Student: The target is the protein with UniProt accession Q58428, or possibly one domain of it: SGGKDINYIEVNYEIKKGSLFPPGFVDCNENISYNDEVVLIKDDTFLGIGRALMSGFEMKKAKHGALVNIRNVKS

The starting design is an antibody Fv: VH: QITLKESGPTLVKPTQTLTLTCSFSGFSLTTSGMGVGWIRQPPGKALEWLALIDWDDDKYHTTSLKTRLTISKDTSKNQVVLTMTNMDPVDTATYYCAREYYDFYSGSDAFDIWGQGTTVTVSS VL: ELVLTQPPSVSAAPGQKVTISCSGSSSNIENNYVSWYQQLPGTAPKLLIYDNNKRPSGIPDRFSGSKSGTSATLGITGLQTGDEADYYCGTWDSWKRAYVFGGGTELTVL

How does it sit on the target?

Tutor: Every structure and every effect on binding here comes from computation, not from measurement. Residues are numbered sequentially along each chain.

VH gathers around a target loop carrying Lys63 and His64. VH Asp56 and Asp58 form salt bridges with the lysine, VH Tyr60 and Glu100 hydrogen-bond to the histidine, and VH Tyr102 lies against both. VH Phe104 rests on target Pro23, in a helix.

VL Trp92 covers target His64 and Gly65, and VL Trp95 meets target Tyr34. VL Asn31 hydrogen-bonds to target Ser19, while VL Asn32 and Ser94 do so to the backbone of target Ala66.

Student: What happens in the first trial, VH D54I/Y102Q/Y105I?

Tutor: Computed binding goes down sharply. Beforehand, VH Asp54 touches target His64, VH Tyr105 grazes target Pro23, and VH Tyr102 adds a hydrogen bond to the target Lys63 backbone to its ring contacts. Afterwards the antibody cannot be placed reliably, so its contacts are unknown. Losing two CDR-H3 rings is a plausible cause, but no single mutation can be blamed. The start remains the incumbent, our best design so far.

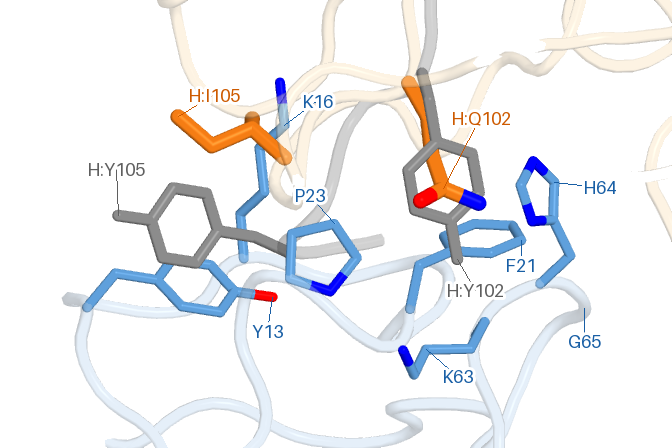
VH Y102Q/Y105I, with the old binder laid onto the new pose, shows old side chains in gray, new ones in orange, and target residues including Pro23, Lys63 and His64 in blue. Here and below, any dashes link polar atoms that lie close in one sampled model; the text follows the consensus of the predictions, so the two can differ.

Student: And VH Y105W with VL S27Y/W95Y?

Tutor: Computed binding goes up, and this becomes the incumbent. VH Trp105 settles against target Pro23, which tyrosine only grazed. VL Tyr27 makes fuller contact than serine with target Tyr34 and Leu53, and VL Tyr95 keeps the contact with that same tyrosine. Larger rings may bury more nonpolar surface, though the three mutations share the result.

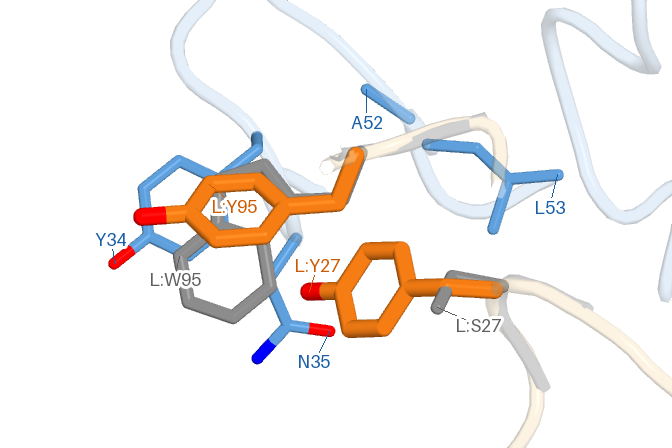
VL S27Y/W95Y is shown beside target Tyr34 and Leu53.

Student: What about VH D56Q with VL Y95M?

Tutor: Computed binding holds steady, so the incumbent stays. VH Gln56 gives up the salt bridge to target Lys63, while VL Met95 still lies against target Tyr34. Contacts shift elsewhere, including a new hydrogen bond from VH Asp109 to target His64, which may offset the loss.

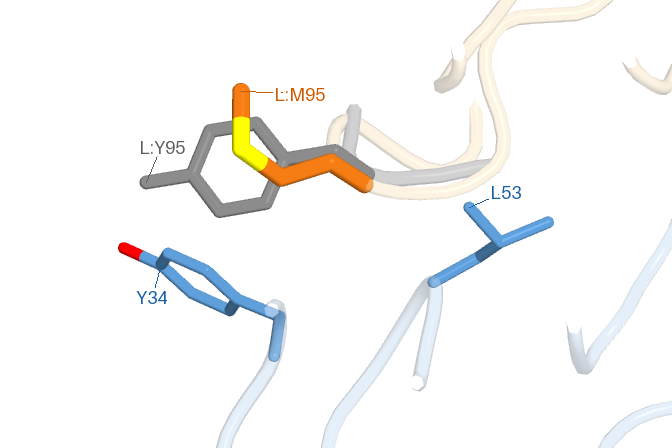
VL Y95M appears with target Tyr34 and Leu53.

Student: How does VH D56W with VL Y33M fare?

Tutor: There is no real change in computed binding, and neither mutation is kept. VH position 56 loses its salt bridge to target Lys63, VL position 33 loses a faint touch on target Phe21, and neither new side chain finds a lasting partner. That salt bridge seems dispensable, perhaps because VH Asp58 also pairs with the lysine.

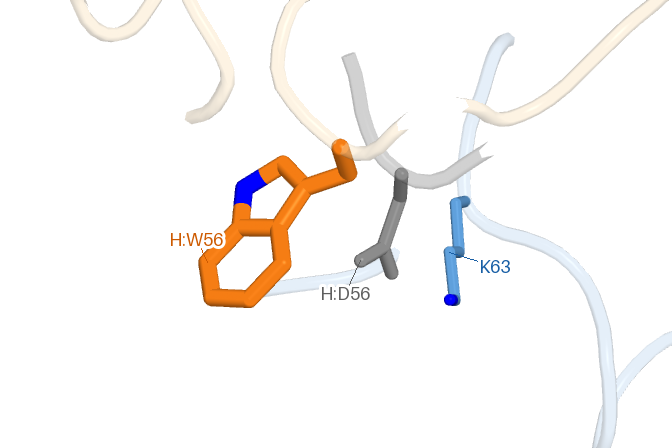
VH D56W is drawn with target Lys63.

Student: What does VH W55H with VL Y27S do?

Tutor: It sends computed binding up, giving a new incumbent. VH position 55 has no stable target contact with either side chain, and the restored VL Ser27 only skims target Tyr34 and Leu53. VH Tyr102 moves its hydrogen bond from the backbone of target Lys63 to that of Gly65, and VH Tyr60 loses its bond to target His64. These contacts don't explain the gain, but the ring at VL position 27 appears unnecessary.

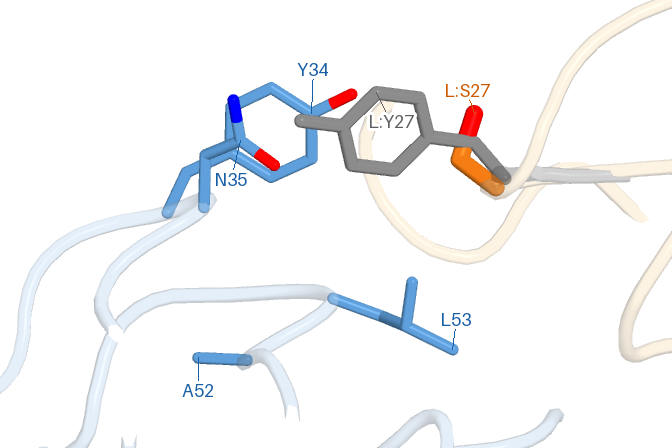
VL Y27S is shown near target Tyr34 and Leu53.

Student: And the trial combining VH D58Q/F104V with VL E30L/W92N?

Tutor: Computed binding goes down, so the incumbent stands. VH Gln58 still touches target Lys63 but cannot form the salt bridge. Where VH Phe104 covered target Pro22 and Pro23, valine hardly reaches Pro23, and VH Trp105 loses that proline too. VL Asn92 keeps target Gly65 but lets go of His64, while VL position 30 stays marginal to target Asn69. Lost ring surface, lost charge pairing or both could be responsible.

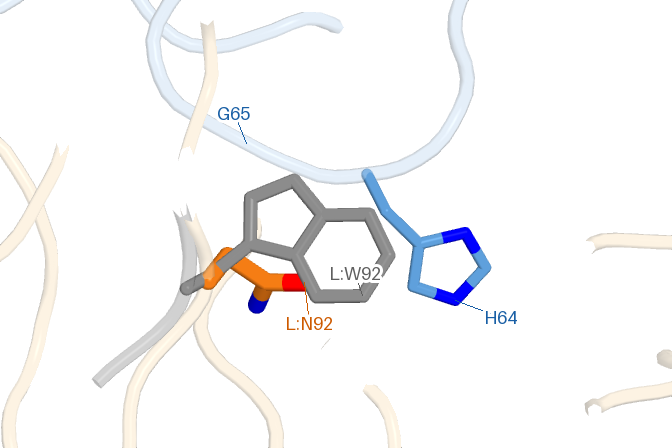
VL W92N appears with target His64 and Gly65.

Student: What comes of VH H55Y/D109L?

Tutor: Computed binding is about level, and the pair is not carried forward. VH Tyr55 reaches target Lys63 and hydrogen-bonds to it, which histidine did not. VH Leu109 replaces aspartate's hydrogen bond to target His64 with nonpolar contact. VH Asp54 also gains a salt bridge to the lysine, so new contacts need not bring a net benefit.

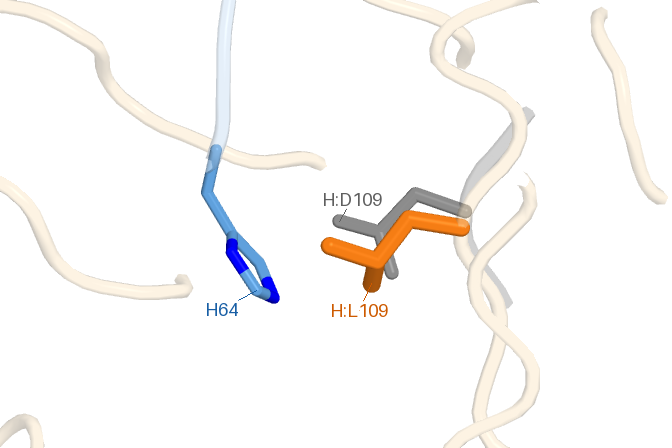
VH D109L is drawn beside target His64.

Student: And VH H55F alone?

Tutor: It leaves computed binding essentially unchanged, and VH His55 stays. Neither ring holds a contact with the target, which fits the flat result.

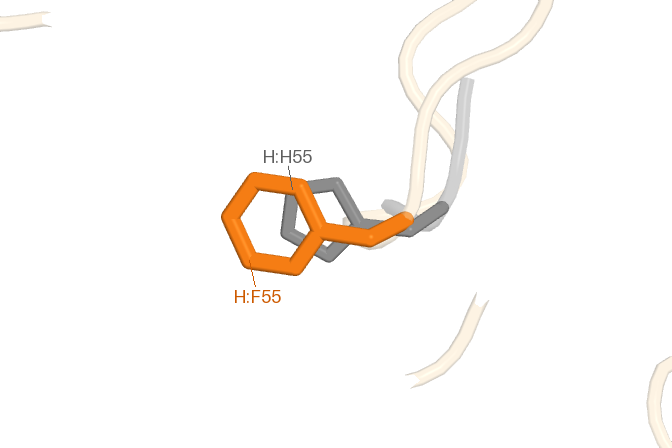
VH H55F is shown with no target residue close enough to draw.

Student: How about VH H55Y/F104W/W105Y?

Tutor: Computed binding scarcely moves, so the incumbent remains. VH Trp104 covers target Pro22 and Pro23 as phenylalanine did, and also reaches Lys63. VH Tyr105 keeps the contact with target Pro23, and VH Tyr55 finds no steady partner. Aromatic faces sit well against proline rings, and this patch seems to accept several kinds.

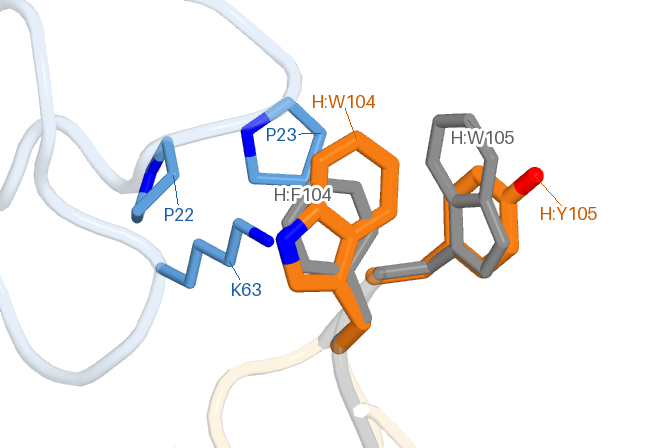
VH F104W/W105Y appears with target Pro22, Pro23 and Lys63.

Student: What is the effect of VH H55Y/D109H?

Tutor: Again computed binding is about the same, and nothing is kept. VH His109 only brushes target His64, where aspartate made a hydrogen bond, and VH position 55 stays unengaged. VH Tyr60 regains its own bond to target His64, possibly compensating.

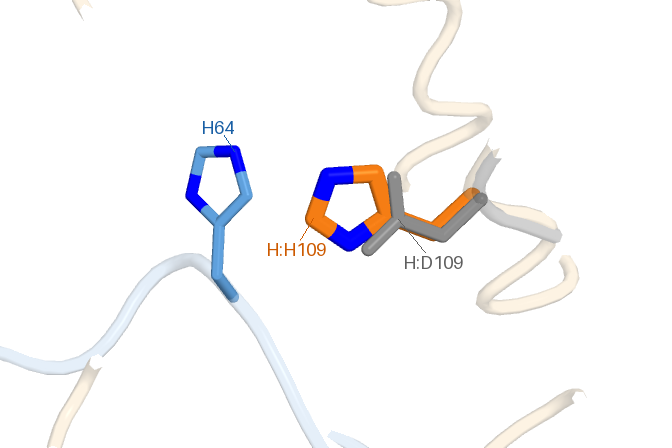
VH D109H is shown next to target His64.

Student: And VH H55Y/F104Y with VL S26T/K96R?

Tutor: Computed binding goes up, and all four mutations enter the incumbent. VH Tyr104 keeps a ring over target Pro22 and Pro23. VL Thr26 rests against target Asn69, which serine only skimmed. VH position 55 and VL position 96 lack stable contacts before and after, but VL Tyr95 gains a backbone-to-backbone hydrogen bond with target Leu53. A closer fit of the VL loops may contribute, though no mutation is isolated.

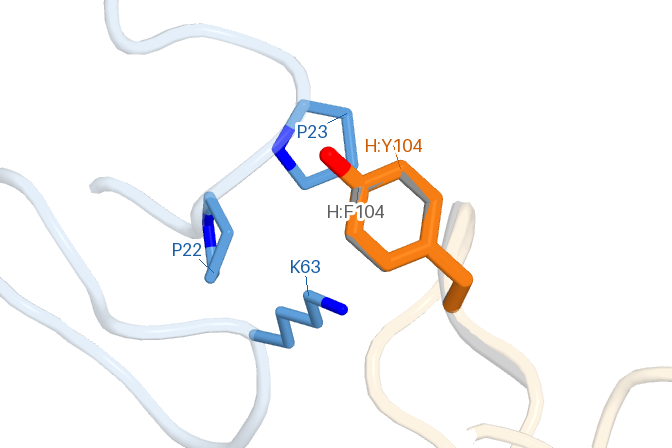
VH F104Y is drawn with target Pro22, Pro23 and Lys63.

Student: What does VH W105V do by itself?

Tutor: It takes computed binding down, so tryptophan stays. Valine makes only glancing contact with target Pro23. VH Tyr104 also comes away from target Pro22 and Pro23, and VL Tyr95 loses its backbone bond to target Leu53. This mutation alone accounts for the drop, which suggests that the large ring both covers the proline and helps seat other residues.

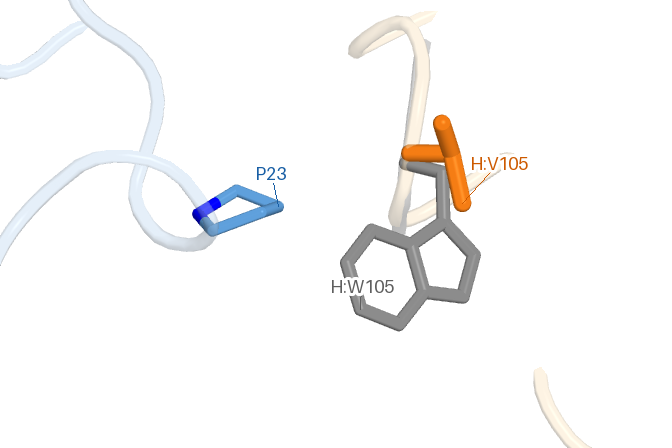
VH W105V appears beside target Pro23.

Student: What about VH Y102W/W105Y with VL T26S?

Tutor: Computed binding goes down, and the incumbent is retained. VH Trp102 lies against target Lys63 and His64 but lacks tyrosine's hydrogen bond to the Gly65 backbone. VH Asp109 also loses its bond to target His64. VH Tyr105 still meets target Pro23, while VL Ser26 has a looser hold than threonine on target Asn69.

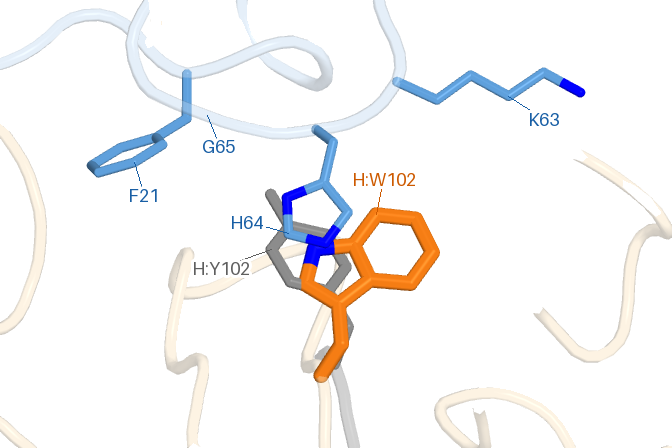
VH Y102W is shown among target Phe21, Lys63, His64 and Gly65.

Student: And VH W105Y with VL T26S/A98G?

Tutor: Computed binding stays about where it is, as does the incumbent. VH Tyr105 again keeps target Pro23, VL Ser26 again loosens from target Asn69, and VL position 98 has no lasting contact either way. Since the two shared mutations are tolerated here, VH Y102W is the likely cause of the previous drop, unless VL A98G masks a loss.

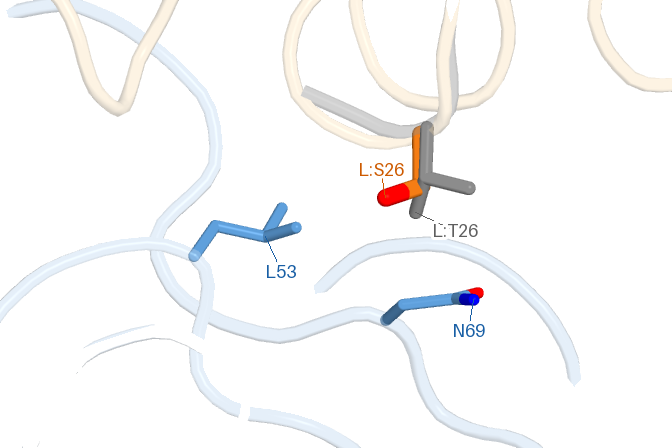
VL T26S is drawn near target Leu53 and Asn69.

Student: Which design is best overall?

Tutor: The one carrying VH W55Y/F104Y/Y105W and VL S26T/W95Y/K96R relative to the start. Its computed binding is far higher, and its interface is predicted with confidence.

Its sequence is: VH: QITLKESGPTLVKPTQTLTLTCSFSGFSLTTSGMGVGWIRQPPGKALEWLALIDYDDDKYHTTSLKTRLTISKDTSKNQVVLTMTNMDPVDTATYYCAREYYDYWSGSDAFDIWGQGTTVTVSS VL: ELVLTQPPSVSAAPGQKVTISCSGSTSNIENNYVSWYQQLPGTAPKLLIYDNNKRPSGIPDRFSGSKSGTSATLGITGLQTGDEADYYCGTWDSYRRAYVFGGGTELTVL

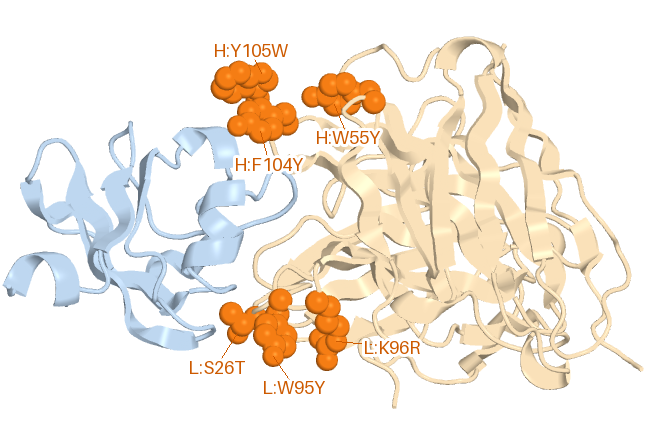
The whole final complex has the target in pale blue, the binder in pale orange, and side chains that differ from the start as orange spheres.

Student: So what does this target want from a binder?

Tutor: The predictions favor rings and polar partners around the target loop from Lys63 to Gly65. VH Tyr102 and VL Trp92 supply the rings, VH Asp56 and Asp58 pair with the lysine, and VH Glu100 and Asp109 hydrogen-bond to target His64. Of these, VH Asp56 and Asp109 appear replaceable.

They also favor aromatics at VH positions 104 and 105, over target Pro22 and Pro23, and a sizeable side chain at VL position 95 against target Tyr34. VL Asn31, Asn32 and Ser94 provide hydrogen bonds to target Ser19 and Ala66, though no trial tests them.

The clearest thing to avoid is shrinking VH position 105 to valine. Replacing VH Tyr102 also looks costly, even with a larger ring, as does removing the rings at VH position 104 and VL position 92 together with the charge of VH Asp58.